Nanobody mutations against a DUF2513 domain-containing protein

The site on this target, a DUF2513 domain-containing protein from Nostocales, poses a mixed chemical problem. Acidic side chains, which are costly to bury without polar partners, lie among tyrosines and small hydrophobic patches on helices and loops. The binder, a 117-residue nanobody, has to accommodate both kinds of surface. All structures here are models, so every effect on binding is a prediction and not a measurement.

Target sequence: MKRDLKLVKTILSLIESSKTEGLLYDPVKYPYLELGEEYNKNLVDYHLAIMEEAGLISIKYQTPKNEIRLTWQGHDYLEHLKYESQDDES

Starting nanobody: QVQLQESGGGLVQAGGSLRLSCKASGITVSYSLVTWYRQAPGKERELVALITPGGYTQTVDSVKGRFTISRDNVQNTVYLEMNNLKPEDTAVYYCNALDLNTLETYWGQGTQVTVSS

Structure prediction before any mutation:
């Protein structure tokens, strides 16, 4: 199964747009991260885990809700994804 | 068929230790996101620890430094090593495995951990 880069961009964008320093979410309940039901919870869970492993996001694991933030590398990667989306491919 | 079987729970005095096992068959734990959850009576289920296919681990703050998640790829088993147990750790502990190829999850039936004061 391939990584879903649209989902990655969506998650990074959601965290970036948060009005708080970190975005709070309940990892047991769905929908979390305000992604809606169009994304399978298992797909989201896997992507959060591998994005954290890759250093794109930082998660503070706590009860009742985790706090998720972009890392410097996550900001860089999101800007890369936005730039590629805005380029007219030459 | 995929099966996850937890074991290693039981009754222990506060300050004691237990090691939970989640033995898998039908899936490979090194190709799965494996997560331990727990649920105490009258409380919501909560995430305790996770391990990724790459071996990256995380634990919830309330058990950090006391609980360690690990994996044995030869035995196809994920462990939760619990030290310095407290009465508030009393719960049913469940393992969950998310297969990275199918994105399907599987649950064990749970193992009871009871910590007496």
């Amino acid at each position: 199964m391939k990584r879903d880069l649209k989902l990655v961009k969506t998650i990074l964008s959601l965290i970036e747009s948060s009005k708080t320093e970190g975005l709070l979410y309940d990892p047991v309940k769905y929908p979390y991260l305000e992604l809606g039901e169009e994304y399978n919870k298992n797909l989201v869970d896997y992507h959060l885990a591998i994005m954290e492993e890759a250093g794109l996001i930082s998660i503070k694991y706590q009860t009742p809700k985790n706090e998720i933030r972009l890392t410097w590398q996550g900001h860089d990667y999101l800007e890369h994804l936005k730039y590629e989306s805005q380029d007219d491919e030459s | 068929q995929v099966q996850l079987q937890e074991s290693g729970g039981g009754l222990v005095q506060a300050g004691g230790s237990l090691r939970l096992s989640c033995k898998a068959s039908g899936i490979t734990v090194s190709y799965s996101l494996v997560t331990w959850y727990r649920q105490a009576p009258g409380k919501e289920r909560e995430l305790v620890a996770l391990i990724t296919p790459g071996g990256y681990t995380q634990t919830v703050d309330s058990v950090k430094g006391r609980f360690t998640i690990s994996r044995d790829n030869v035995q196809n088993t994920v462990y939760l090593e619990m030290n310095n147990l407290k009465p508030e750790d009393t719960a049913v502990y469940y393992c969950n495995a998310l297969d990275l190829n199918t994105l399907e999850t599987y649950w064990g039936q749970g193992t009871q951990v009871t910590v007496s004061s």

Numbering runs sequentially along each chain, not by an antibody scheme. At the start, the nanobody's CDR2 faces target E52, E53 and Y61, and its CDR3 lies against target M1, N42, L43 and Y46. CDR1 touches target A49, and the framework meets the loops around target V28 and Y61. Each mutant is made from, and compared with, the working design, meaning the best one so far.

The first mutant combines L to W at position 33 in CDR1 with Y to N at position 56 in CDR2, and is computed to be strongly unfavorable. Binder L33 originally rests on target A49, while binder Y56 hydrogen-bonds to target E52 and lies against E52 and E53. The mutant has no reliable bound model, so either the added bulk or the lost ring could be responsible.

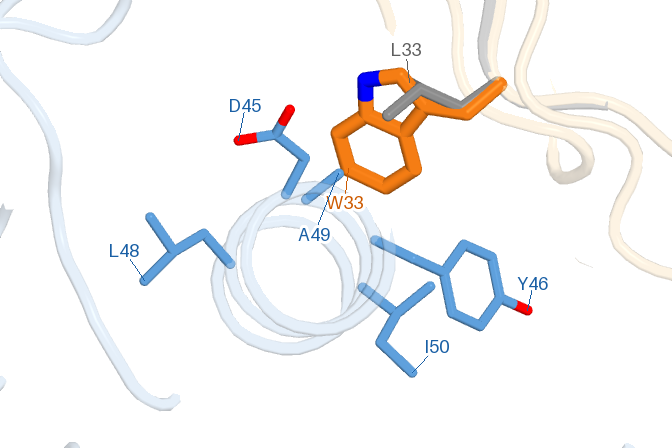
L to W at position 33, overlaid on the earlier pose near target Y46 and A49, with the old side chain gray, the new one orange and target residues blue. These views use one predicted model apiece and draw its polar contacts as dashes; the text follows the consensus of the predictions, so the two can differ.

Y to S at position 56, by itself, is also computed to be strongly unfavorable. No dependable pose emerges. Serine keeps a hydroxyl but is probably too short to reach target E52 or cover the two glutamates as tyrosine does.

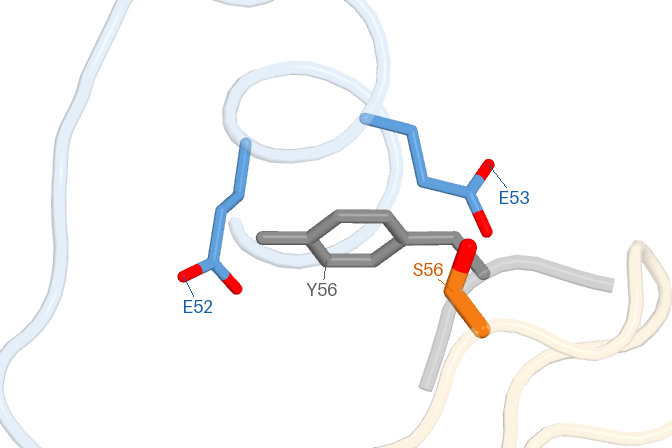
Y to S at position 56, beside target E52 and E53.

Pairing T to S at position 52 with Y to P at position 56 gives a strongly unfavorable computed result. Binder T52 hydrogen-bonds to target E53, which serine might still do, but proline cannot replace the tyrosine's bond to E52. The pose is uncertain and the two effects cannot be separated.

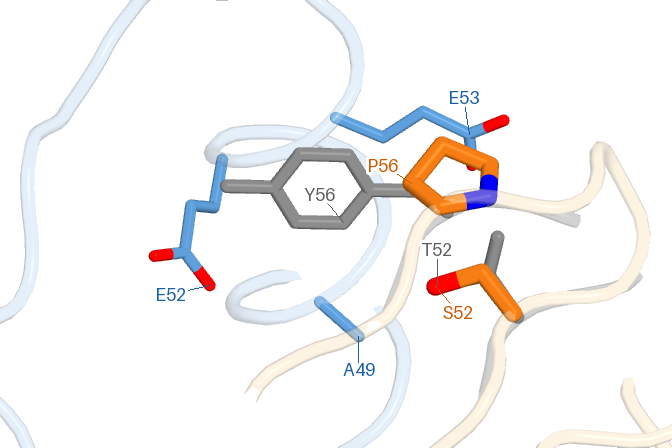
T to S at position 52 and Y to P at position 56, overlaid on the earlier pose by target A49, E52 and E53.

L to M at position 33 is computed to be unfavorable. The longer methionine keeps the contact with target A49 and also reaches D45 and Y46. These added contacts do not explain the loss, though ordering a more flexible side chain may carry a cost.

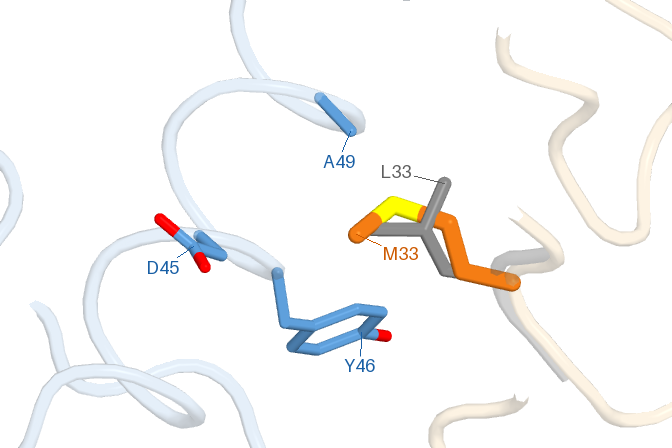
L to M at position 33, with target D45, Y46 and A49.

Together, G to N at position 54 and L to Q at position 98 are computed to be highly unfavorable. Binder G54 in CDR2 only grazes target E53, and binder L98 in CDR3 sits against target N42 and Y46. Crowding the loop or making a hydrophobic contact polar could each hurt, but no trustworthy pose is available to decide.

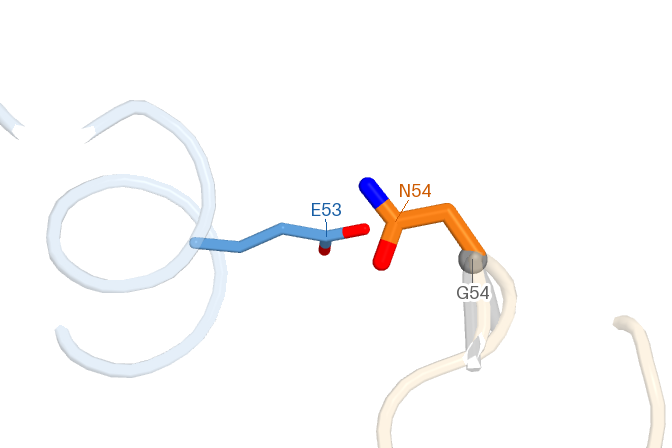
G to N at position 54, overlaid on the earlier pose next to target E53.

The mutant with L to V at position 50 and L to V at position 100 is computed to be favorable. Like the leucines before them, binder V50 in CDR2 touches target Y61 and binder V100 in CDR3 touches target Y46. Elsewhere, binder Y37 leaves target V28, and binder Q58 stops resting on target E52 while keeping its hydrogen bond. The contacts do not account for the gain, and neither valine can be credited alone. Both are carried into the working design.

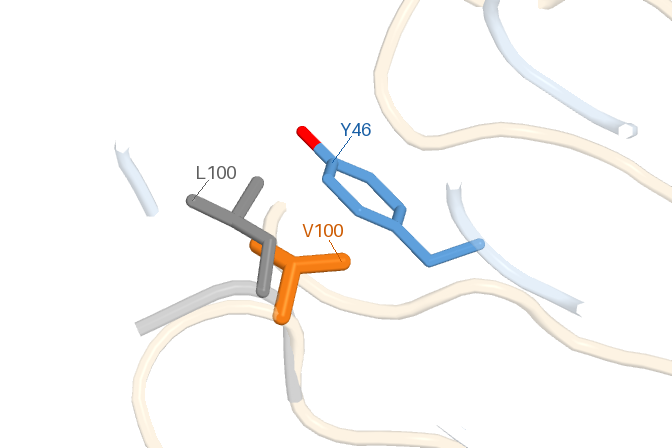
L to V at position 100, against target Y46.

Y to R at position 56 with L to G at position 103 is computed to be strongly unfavorable. Arginine might seem suited to the glutamates, but it gives up the tyrosine ring. Glycine removes the CDR3 side chain that covers target M1 and L43, and may loosen that residue's backbone hydrogen bond to N42. The model settles on no credible complex.

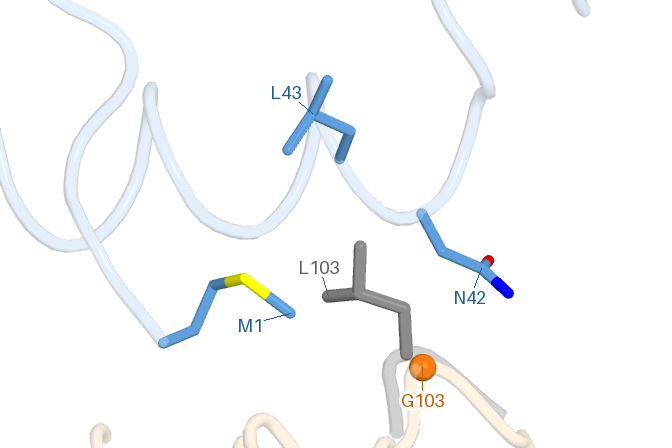
L to G at position 103, overlaid on the earlier pose near target M1, N42 and L43.

For Y to W at position 56 plus L to M at position 98, the computed effect is strongly unfavorable. Methionine keeps the leucine's contact with target N42. Tryptophan still lies against target E53 but loses both the hydrogen bond and the packing with E52, and binder V50 loses target Y61. This suggests that an aromatic ring alone is not enough at position 56, although the methionine may contribute.

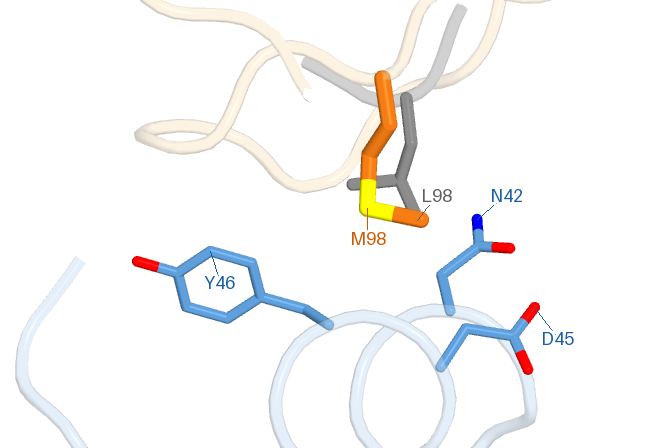
L to M at position 98, with target N42, D45 and Y46.

T to Y at position 52 is computed to be very unfavorable, and leaves no reliable pose. The small threonine hydrogen-bonds to target E53, and a tyrosine probably cannot fit the same space or put its hydroxyl in the same place.

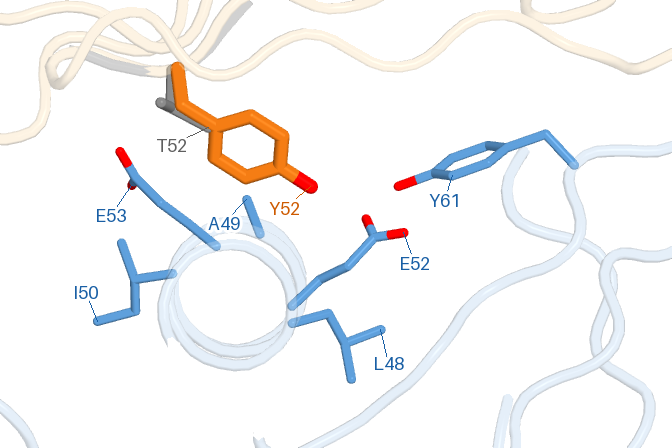
T to Y at position 52, overlaid on the earlier pose among target A49, E52, E53 and Y61.

Combining T to Y at position 52 with Q to R at position 58 is likewise computed to be strongly unfavorable. Binder Q58 in CDR2 hydrogen-bonds to target E52 and leans on Y61, and the mutant's placement is unresolved. Since the tyrosine is damaging alone, this says little about the arginine.

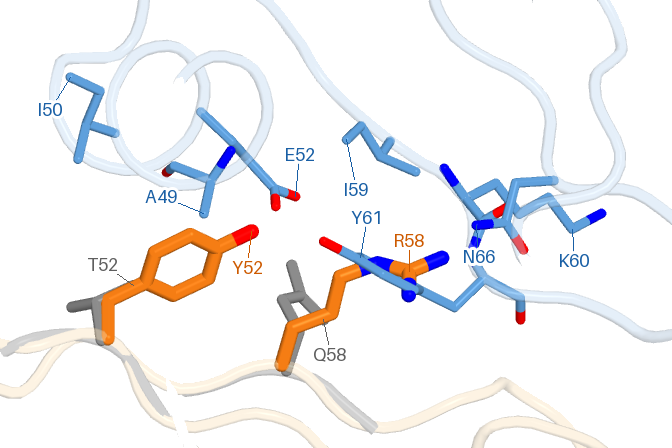
Q to R at position 58 and T to Y at position 52, overlaid on the earlier pose by target A49, E52 and Y61.

A strongly unfavorable effect is computed for Q to Y at position 58. The binding mode becomes uncertain. A rigid ring may fit poorly where the slender glutamine spans target E52 and Y61.

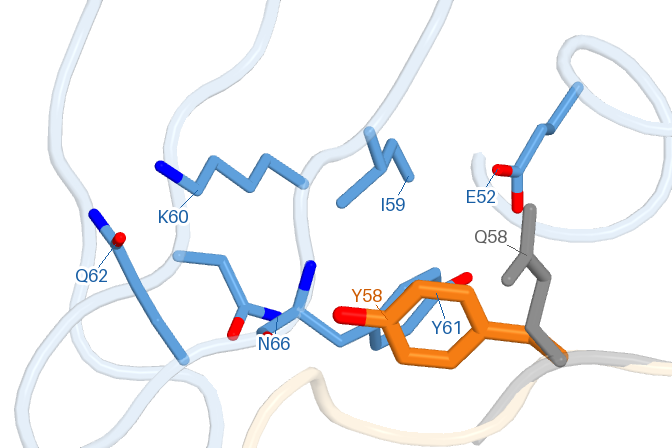
Q to Y at position 58, overlaid on the earlier pose near target E52, I59 and Y61.

G to W at position 54 with T to G at position 59 is computed to be strongly unfavorable, again without a dependable pose. The original residues only brush target E53 and Y61, respectively, so little direct contact is at stake. Bulk at 54 or added flexibility at 59 may instead disturb CDR2.

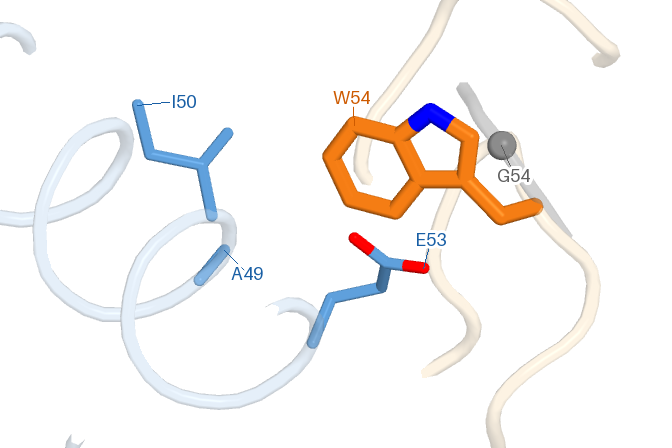
G to W at position 54, near target A49, I50 and E53.

G to Q at position 54, alone, is computed to be unfavorable. Glutamine lies against target E53, which glycine hardly reaches, while binder Y37 regains target V28 and binder L47 meets target P27. The contacts do not explain the decline. One possibility is that the loop prefers a backbone shape that glycine adopts most easily.

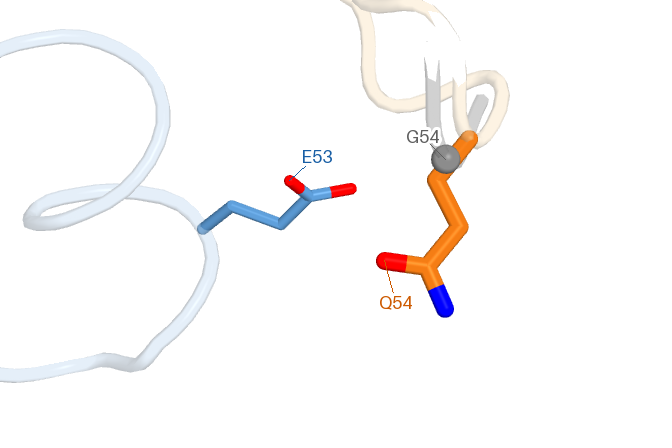
G to Q at position 54, beside target E53.

The pair Y to K at position 56 and Q to V at position 58 is computed to be highly unfavorable. It replaces both binder residues that hydrogen-bond to target E52, and yields no convincing complex. Valine cannot form such a side-chain bond, and the lysine's charge apparently does not compensate.

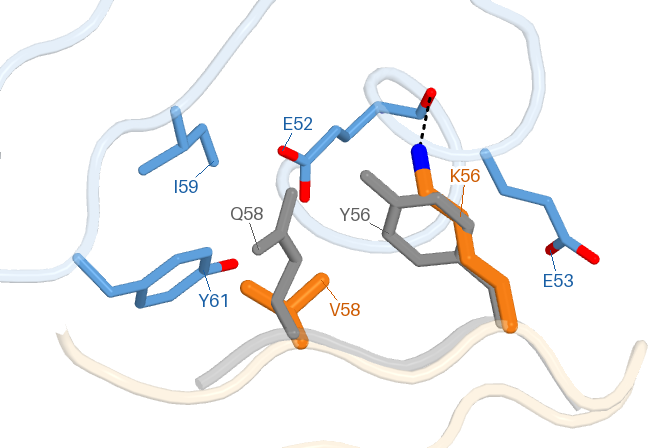
Y to K at position 56 and Q to V at position 58, with target E52, E53, I59 and Y61.

Y to S at position 56 with Q to R at position 58 is computed to be roughly neutral. Serine loses target E52 and only skims E53, but arginine forms a salt bridge with E52 and keeps the contact with Y61. Binder Y37, L47 and T52 also gain packing against target V28, P27 and E53, respectively. Because the serine alone is so costly in the starting design, the salt bridge plausibly makes up for the missing tyrosine. The working design stays as it is.

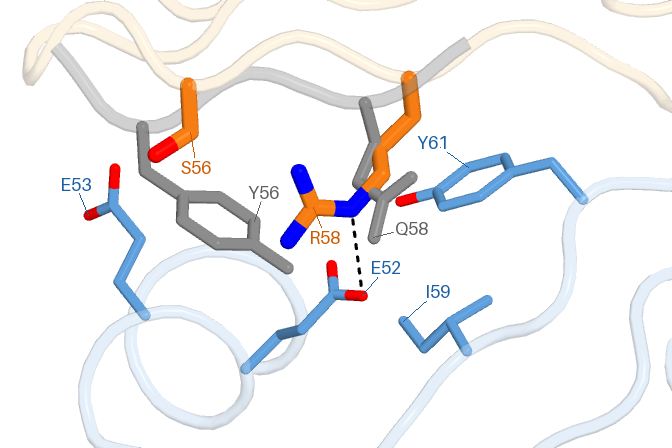
Q to R at position 58 and Y to S at position 56, with target E52, E53, I59 and Y61.

Making L to I at position 33 along with V to P at position 50 is computed to be strongly unfavorable. The original residues touch target A49 and Y61, respectively, and the mutant cannot be placed reliably. Isoleucine branches closer to the backbone and proline removes a backbone hydrogen-bond donor, so either might distort this face.

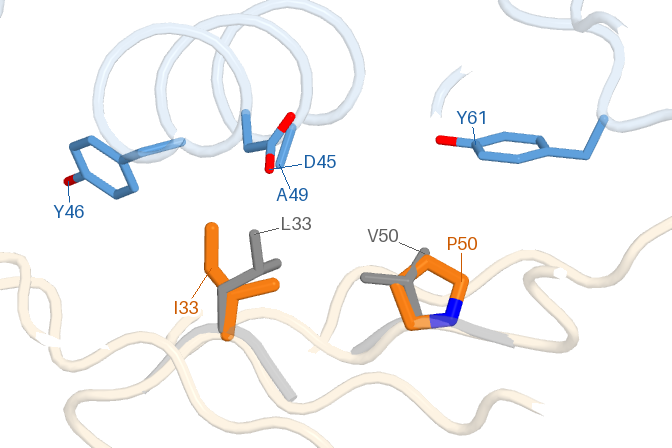
L to I at position 33 and V to P at position 50, overlaid on the earlier pose by target Y46, A49 and Y61.

V to Y at position 100 is computed to be favorable. Tyrosine keeps the valine's contact with target Y46 and extends to I50, probably covering more of this hydrophobic helix surface. Elsewhere, binder Y37 and L47 gain contact with target V28 and P27, and the backbone of binder G54 hydrogen-bonds to target E53, while binder Q58 loses its bond to E52. This mutant becomes the working design.

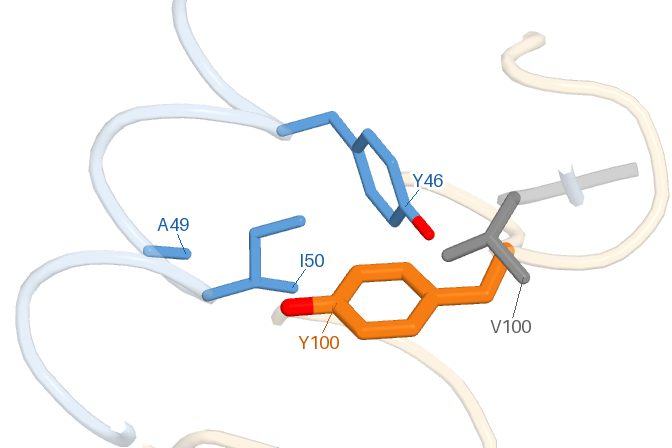
V to Y at position 100, with target Y46, A49 and I50.

On this background, T to Y at position 52 is computed to be strongly unfavorable once more. The threonine here both hydrogen-bonds to target E53 and nestles against it, and the mutant has no dependable pose. The position again seems too tight for a ring.

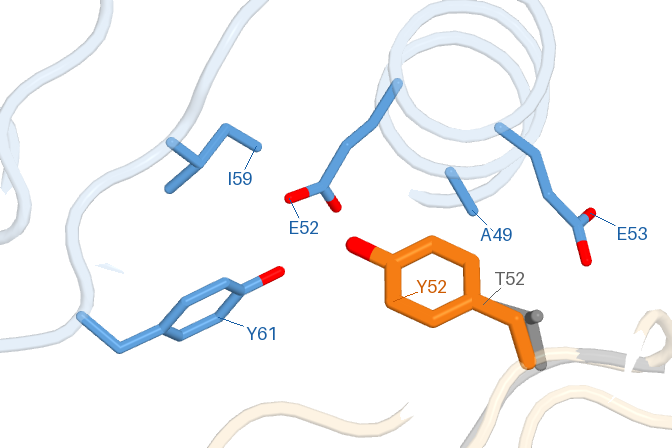
T to Y at position 52, overlaid on the earlier pose near target A49, E52, E53 and Y61.

The best design overall differs from the start by L to V at position 50 and L to Y at position 100. It is computed to be far more favorable than the start, with a confidently modeled interface.

Final nanobody: QVQLQESGGGLVQAGGSLRLSCKASGITVSYSLVTWYRQAPGKERELVAVITPGGYTQTVDSVKGRFTISRDNVQNTVYLEMNNLKPEDTAVYYCNALDYNTLETYWGQGTQVTVSS

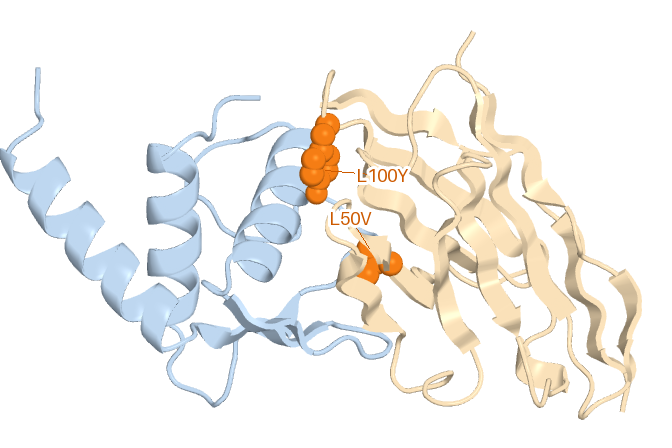
The whole final complex, with the target pale blue, the nanobody pale orange and the side chains that differ from the start as orange spheres.

For the target's acidic pair, the predictions favor well-placed polar partners in CDR2: a small T52 and the backbone of G54 for target E53, and Y56 for target E52. Arginine at binder position 58 with serine at 56 is a comparable alternative in the one background tested. On the hydrophobic side, they favor binder Y100 over target Y46 and I50, and L33 on target A49. Binder L98 and L103 cover the surface around target N42 and Y46, and V50 meets target Y61, though these positions are never changed alone. The unmutated framework adds a salt bridge from binder E44 to target K29 and a backbone hydrogen bond from binder D61 to target Y61.

The predictions argue against tyrosine at binder positions 52 or 58, methionine at 33, a side chain at 54, and removing Y56 without a new partner for target E52. Extra contacts alone do not mark a better design.